# Side-chain swaps in a nanobody against YceK

The target is the HTH-type transcriptional regulator YceK: MNIKQQNKKQVLVPMLKALADETRLDIVRTLRDTPGELSCGDIGERMSIAKSTASYHFRTLREAGLISTRKDIRTKYVSLRRDVFDEYLPGFLDSL

The starting nanobody, numbered sequentially along its chain: EVQLVESGGGLVQAGGSLRLSCVASGIIVEKRELAWYRQPPGNERDWVATIYKDEPRYADSVKGRFTVSRDNAKNTLYLQMNSLEPEDTATYYCWDLKNEIWGQGTLVTVSS

Modelled complex:
């Protein structure tokens, strides 16, 4: 087993666990359809979820490598890691 | 160690053009999802453009005027800025989505 195969096995299960949630799938759909980024506040509002619940979902997706986050002064923004989906879950975003 | 170094900023008159560069080390630009952001004076950073493979995406405010591209041999990301307006005045940053790393920025000032 080469290093590339070992790395893929090590990351795939956490990714699938992070995606096994309807709210997180809806977050991914929203980001897929957005050209750039959205604030965490905008996503939380769209999803009608409590702030602490939204933060948990974003952290779960980020820890699985599926989104990038950046913080500017008072606002946290999220964007989709299209490269990660393309490499590890090819076709997933299109079928979602 | 991942580093992003922006350059090419300067003073330009409205209607003018500039090309910004972001030289990367520690990553391969060809395979990376990279973005340009800008921070107008006294404001938060705003997304400008992202490129993944050969598929660029742009903020509405710059569509048709700005072009993101890369030179894989030089491991460099570019932002060609045409028809510049005073509202484009900002420090421009390169951003690596995977490592969540900024460059130091390059200042663009557009005078009327």
């Amino acid at each position: 087993m080469n290093i590339k195969q070992q790395n893929k096995k090590q990351v795939l299960v956490p990714m699938l666990k992070a995606l096994a949630d309807e709210t997180r799938l809806d977050i991914v759909r929203t980001l897929r359809d957005t050209p750039g980024e959205l604030s965490c506040g905008d996503i939380g509002e769209r999803m009608s979820i409590a702030k602490s619940t939204a933060s948990y979902h974003f952290r779960t997706l980020r820890e699985a490598g599926l989104i990038s986050t950046r913080k500017d002064i008072r606002t946290k923004y999220v964007s989709l890691r299209r490269d990660v989906f393309d490499e590890y879950l090819p076709g997933f975003l299109d079928s979602l | 160690e991942v580093q992003l170094v922006e350059s090419g900023g300067g003073l330009v008159q409205a209607g003018g053009s500039l090309r910004l560069s972001c030289v990367a080390s520690g990553i391969i630009v060809e395979k990376r999802e990279l973005a340009w952001y800008r921070q107008p004076p006294g404001n938060e950073r705003d997304w400008v453009a992202t490129i993944y493979k050969d598929e660029p995406r742009y903020a509405d405010s710059v569509k048709g005027r700005f072009t993101v591209s890369r030179d894989n041999a030089k491991n460099t990301l570019y932002l060609q800025m045409n028809s510049l307006e005073p509202e484009d005045t900002a420090t421009y940053y390169c951003w690596d989505l995977k490592n969540e790393i900024w460059g130091q920025g390059t200042l663009v000032t557009v005078s009327s």

Every structure and every effect on binding here comes from a computer prediction rather than a measurement.

## The CDR loops facing the target's strands and helices

Before I put the binder swap E100->T on the order sheet, is it predicted to hurt binding? Yes, binding suffers. In CDR3, E100 forms a salt bridge with target R62, rests against target S68 and hydrogen-bonds to the backbone of target T69. Threonine is short and uncharged, so it probably forfeits the bridge, though the variant cannot be placed reliably. The starting design remains the parent, the best design so far.

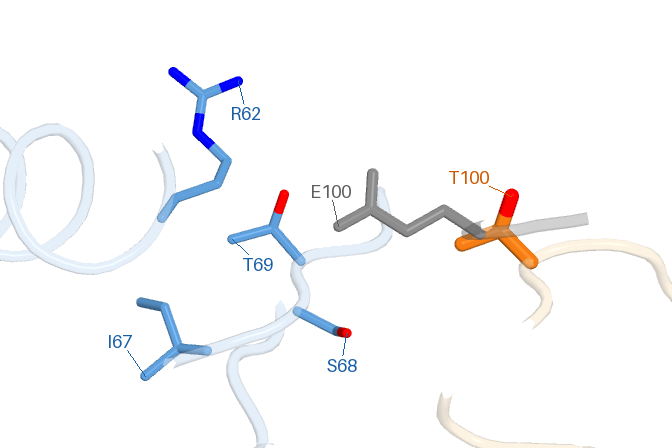
E100->T beside target R62, I67, S68 and T69, with the old side chain gray, the new one orange and target residues blue. The close-ups each come from a single predicted structure, whose polar contacts are dashed; the text counts only contacts that most of the models share.

In the model, do R32->K, K53->R and R57->W together tighten or loosen the complex? They loosen it greatly, and the parent stays. R32 in CDR1 has no consistent partner. In CDR2, K53 pairs with target D86, while R57 hydrogen-bonds to the backbone of target P35 and lies against target P35 and R82. Bulky tryptophan may fit poorly there, but with no dependable structure and simultaneous swaps, none can be singled out.

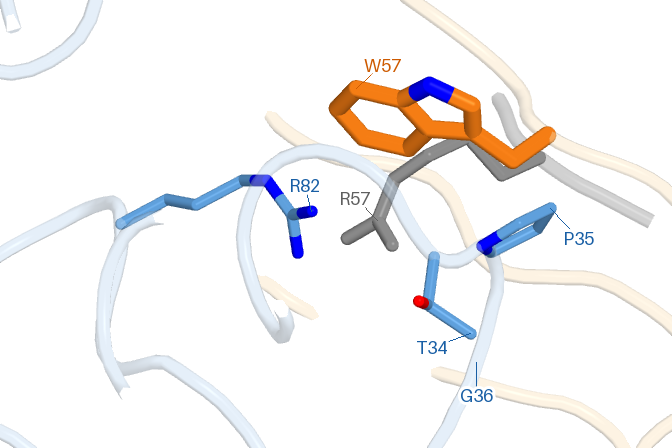
R57->W beside target T34, P35, G36 and R82.

Is there any binding benefit from L97->T? None: it is a predicted liability and is dropped. L97 in CDR3 hydrogen-bonds through its backbone to target S68, on a strand. Threonine could make the same bond, so its smaller, more polar side chain may be the problem. The variant's placement is too uncertain to tell.

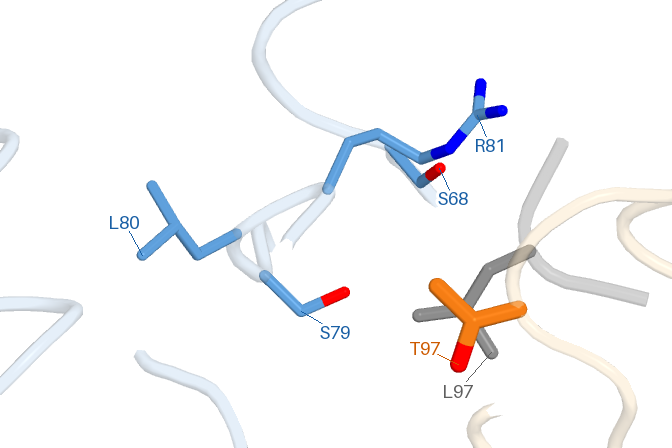
L97->T beside target S68, S79, L80 and R81.

Is the L97->F variant predicted to be the better binder? No, it is predicted worse, so leucine stays. No trustworthy arrangement emerges to show whether the backbone bond to target S68 survives. A larger hydrophobic side chain alone is apparently not enough here.

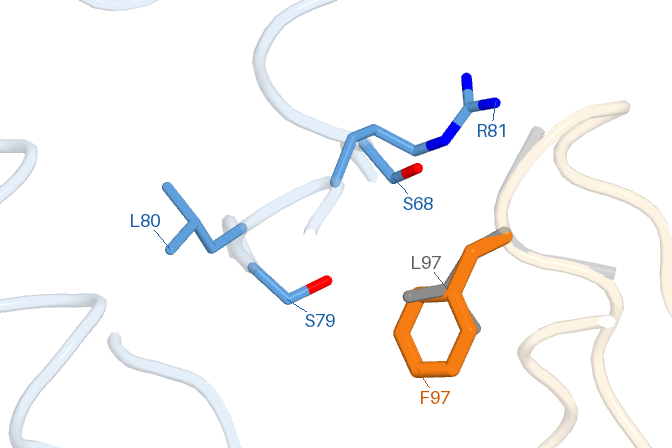
L97->F beside target S68, S79, L80 and R81.

If the parent acquires Y52->T, L97->V and E100->D, which way does predicted binding move? Far downward, so none is kept. Y52 in CDR2 lies against target R82 and D83 and hydrogen-bonds to target D86, while L97 and E100 engage the target around S68 and R62. Every replacement is shorter and may fail to reach its partners, but the model settles on no clear complex, and the blame cannot be divided.

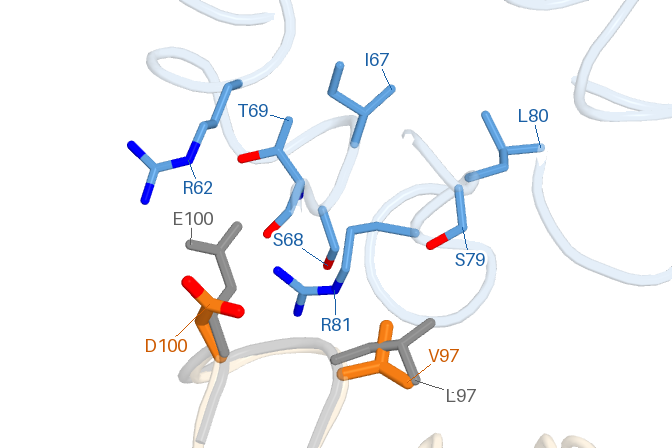
E100->D and L97->V, overlaid on the parent's pose, with target R62, I67, S68, T69, S79, L80 and R81.

## Around target S68 and the stretch from S79 to D83

How would you characterise the effect of E33->Q? Favourable: predicted binding improves, and this variant becomes the parent. E33 in CDR1 hydrogen-bonds to the backbone of target R82 but holds a negative charge near target D83. Neutral Q33 bonds to the backbone of target L80, R82 and D83 and nestles against the latter two. Removing the repulsion and adding an amide donor probably outweighs the accompanying loss of binder R57's bond to target P35.

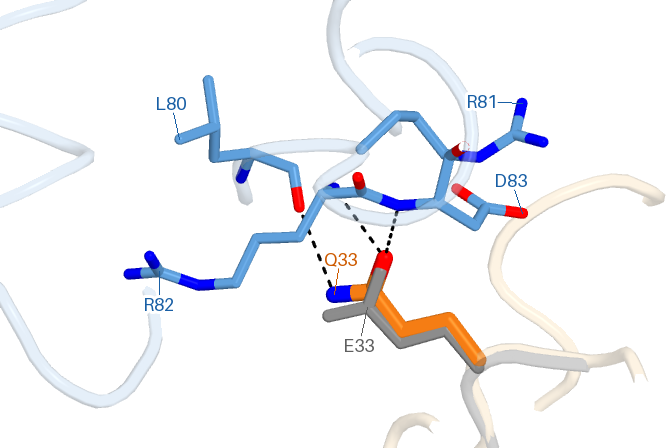
E33->Q beside target L80, R81, R82 and D83.

Before I order L97->Y, is it expected to hurt binding? No, it helps greatly and is carried forward. Y97 keeps leucine's backbone bond and packing with target S68, and also reaches target S79. Since phenylalanine fares poorly, albeit in the earlier parent, the hydroxyl may be what suits this ring to a polar, serine-lined surface.

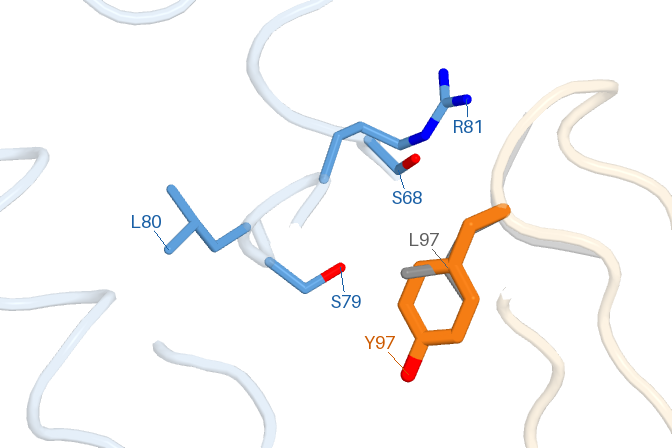
L97->Y beside target S68, S79, L80 and R81.

## Target R70 and the rim of CDR2

Does W95->S tighten or loosen the modelled complex? It loosens it sharply, and tryptophan stays. W95 in CDR3 lies against target R70, as do the binder's framework residues Y37 and W102. Aromatic rings offer arginine a broad face that serine cannot, a likely explanation even though the variant yields no reliable structure.

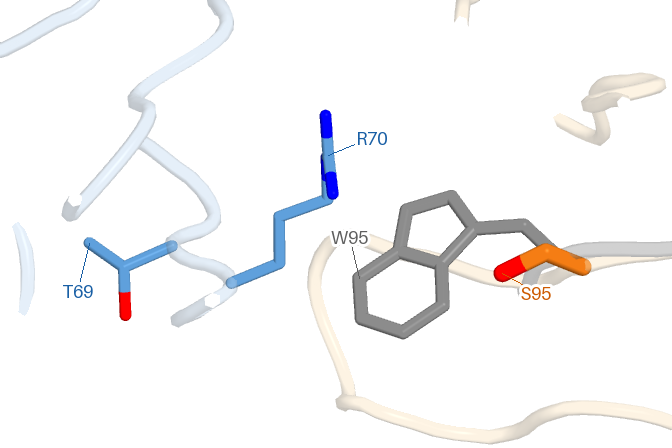
W95->S, overlaid on the parent's pose, with target T69 and R70.

Does P56->L bring any binding benefit? No predicted benefit and no real harm, so the parent is unchanged this round. Neither proline nor leucine at this CDR2 position keeps hold of the target, which probably explains the tolerance.

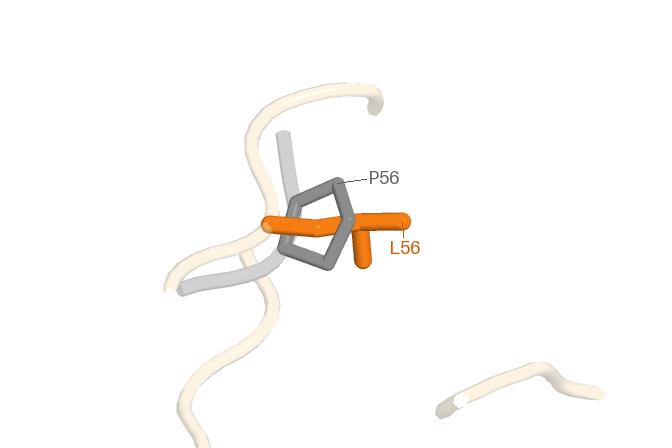
P56->L, with no target residue close enough to draw.

## The CDRs along the target's polar surface

Is the Y97->D variant predicted to bind better? No, far worse, and it is set aside. D97 touches target S68 and R81 but lacks tyrosine's backbone bond to S68 and its contact with target S79. Binder Q33 also loses its bonds to the backbone of target R82 and D83. This suggests that the ring helps seat CDR1 as well as its own loop.

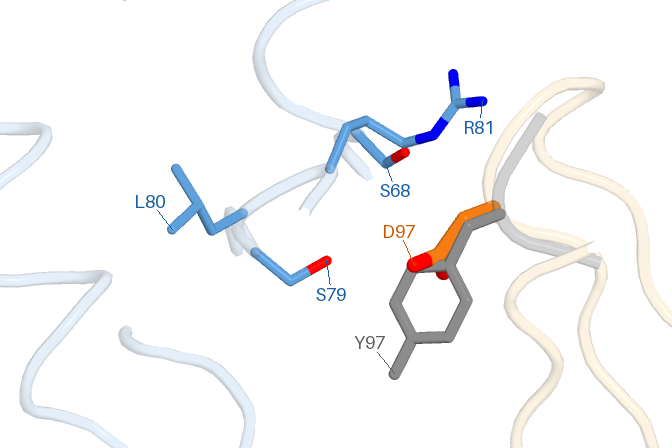
Y97->D beside target S68, S79, L80 and R81.

Suppose the parent takes on Q33->E, Y52->H and Y58->M: where does binding go? Downward in the prediction, so the parent stands. E33 loses the bond to the backbone of target L80 and again puts like charge near target D83. H52 preserves the hydrogen bond to target D86, and M58 in CDR2 gives up only a glancing touch on target P35. Binder R57 regains its bond to P35. The earlier round with E33->Q alone makes the reversal the leading suspect, without clearing the other swaps.

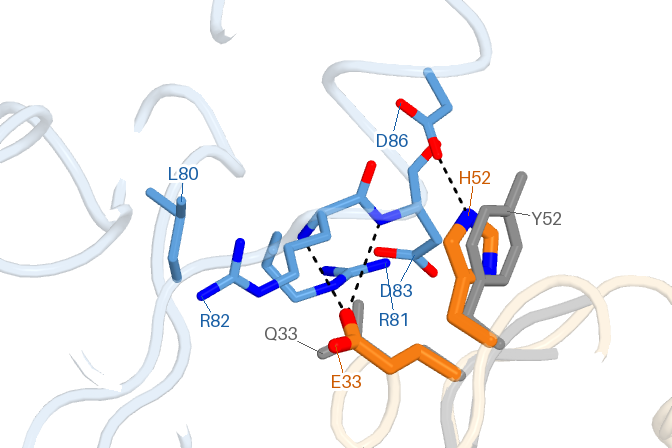
Q33->E and Y52->H beside target L80, R81, R82, D83 and D86.

How would you describe the effect of E100->S? Strongly unfavourable: predicted binding suffers, and glutamate stays. S100 only grazes target S68 and T69, losing both the salt bridge to target R62 and the bond to the T69 backbone. As with threonine, a small hydroxyl side chain seems no substitute for glutamate's reach and charge.

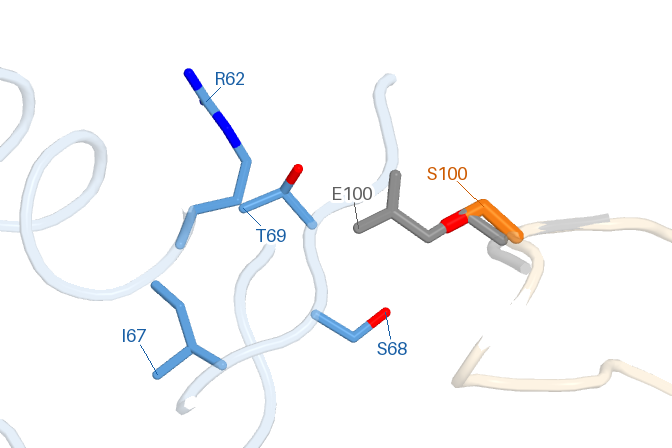
E100->S beside target R62, I67, S68 and T69.

## CDR2 and CDR3 near target R81 and R82

Before E55->D, P56->L and N99->R go on the order sheet, are they predicted to hurt binding? No, together they help, and all three join the parent. None of the old residues has a lasting target contact. Afterwards, D55 in CDR2 just brushes target R82, while L56 and CDR3's R99 remain unengaged. These contacts do not explain the gain. P56->L alone is about neutral, which points to the other swaps or to the combination.

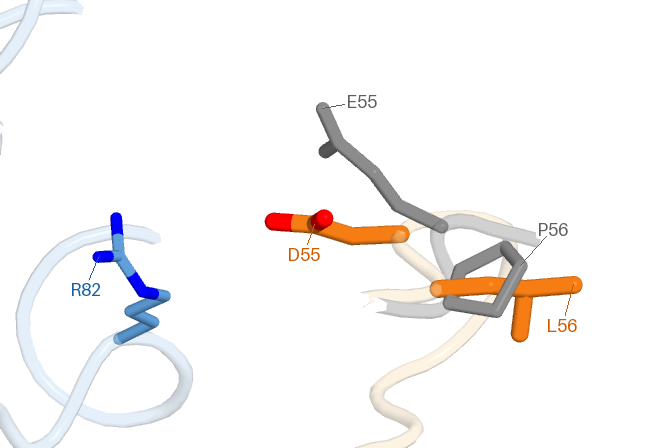
E55->D and P56->L with target R82.

In the model, does K98->Y tighten or loosen the complex? It loosens it greatly, so lysine stays. K98 in CDR3 lies along target R81, whereas Y98 makes a backbone hydrogen bond to R81 and leans on target V84. Elsewhere, binder Y52 gains packing against target R82, binder D55 forms a salt bridge with that arginine, and binder R57 bonds to the backbone of target R32. However, binder Q33 loses its bond and packing with target D83, and framework W47 leaves target E37. The ring may shift the whole interface, with the new contacts failing to repay those lost.

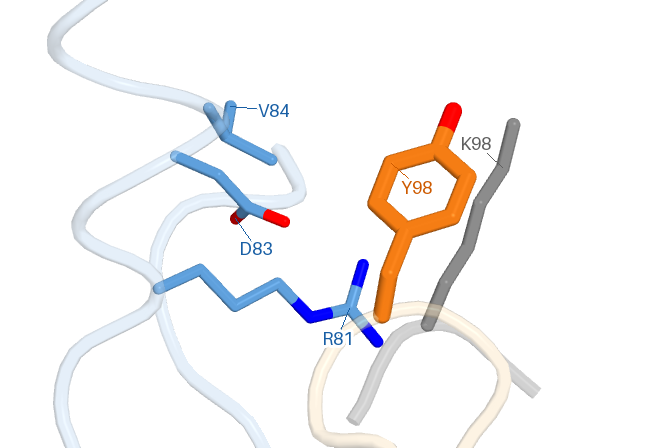
K98->Y beside target R81, D83 and V84.

## CDR3 against target R62, S68 and S79

Is any binding benefit expected from E100->F? None: it is a large liability and is dropped. Phenylalanine's side chain can neither pair with target R62 nor hydrogen-bond to the backbone of target T69, and the variant finds no convincing placement. With threonine and serine also faring poorly, the missing carboxylate is the likely common cause.

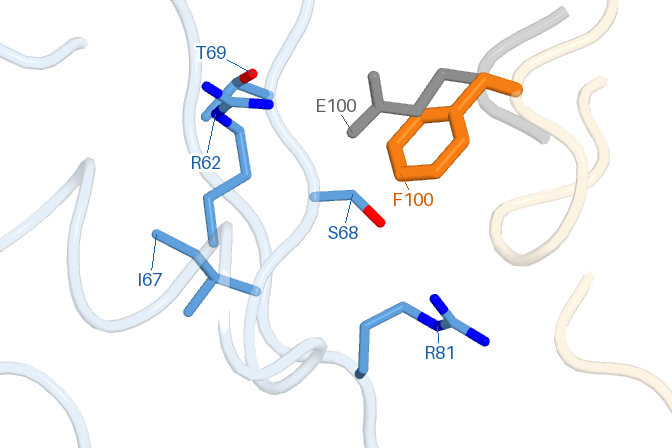
E100->F beside target R62, I67, S68, T69 and R81.

Is the Y97->L variant predicted to be the better binder here? No, it is predicted worse, and tyrosine stays. Leucine retains the backbone bond and packing with target S68 but no longer reaches target S79. This supports the idea that spanning both serines is part of tyrosine's advantage.

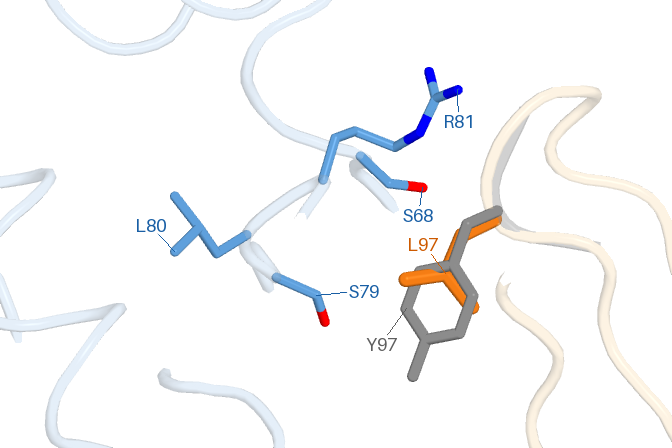
Y97->L beside target S68, S79, L80 and R81.

If the parent acquires Y97->Q, which direction does binding take? Steeply downward in the prediction, so the swap is not kept. Q97 touches target S68 and R81 and hydrogen-bonds to target S79 and the backbone of target L80. Yet its own backbone bond to S68 disappears, as do binder Q33's bonds to target L80, R82 and D83. Binder K98 also ends up near the like charge of target R81. New contacts from binder Y52 to target R82 and from binder R57 to target T34 apparently cannot compensate. As with aspartate, replacing the ring with a smaller polar group seems to unseat Q33.

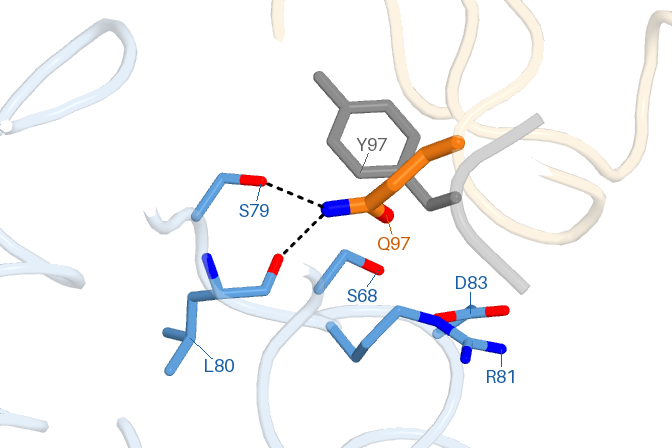
Y97->Q beside target S68, S79, L80, R81 and D83.

## The whole interface

The best design carries E33->Q, E55->D, P56->L, L97->Y and N99->R. Its interface is confidently modelled, and it is predicted to bind far better than the starting nanobody.

Its sequence is: EVQLVESGGGLVQAGGSLRLSCVASGIIVEKRQLAWYRQPPGNERDWVATIYKDDLRYADSVKGRFTVSRDNAKNTLYLQMNSLEPEDTATYYCWDYKREIWGQGTLVTVSS

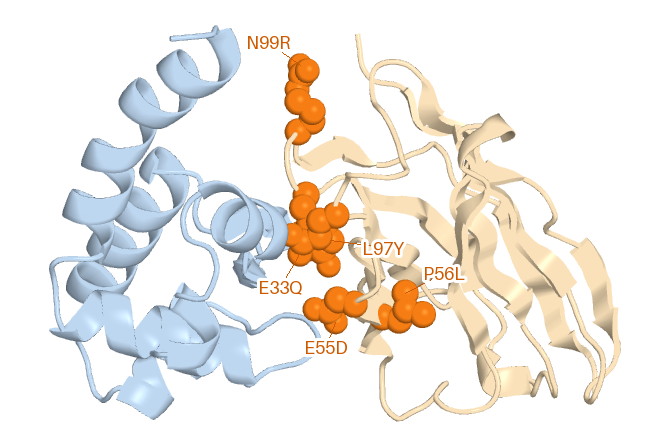
The final complex, with the target pale blue, the binder pale orange and side chains that differ from the start as orange spheres.

Against YceK, the predictions favour a neutral amide at binder position 33, bonded to the target backbone at L80, R82 and D83. In CDR3 they favour tryptophan at 95 against target R70, tyrosine at 97 across target S68 and S79, lysine over tyrosine at 98, and glutamate at 100 reaching target R62.

Binder Y52 and K53 hold target D86, and binder R57 lies against target P35 and R82, but these are changed only in groups, so their individual needs are unsettled. The binder's framework residues Y37, E44, R45, W47 and W102 also make contact and remain untested.

The predictions argue against an acid beside target D83, a small residue at binder position 95, loss of the carboxylate at 100, and swaps at 97 or 98 that add contacts while pulling Q33 off the target backbone.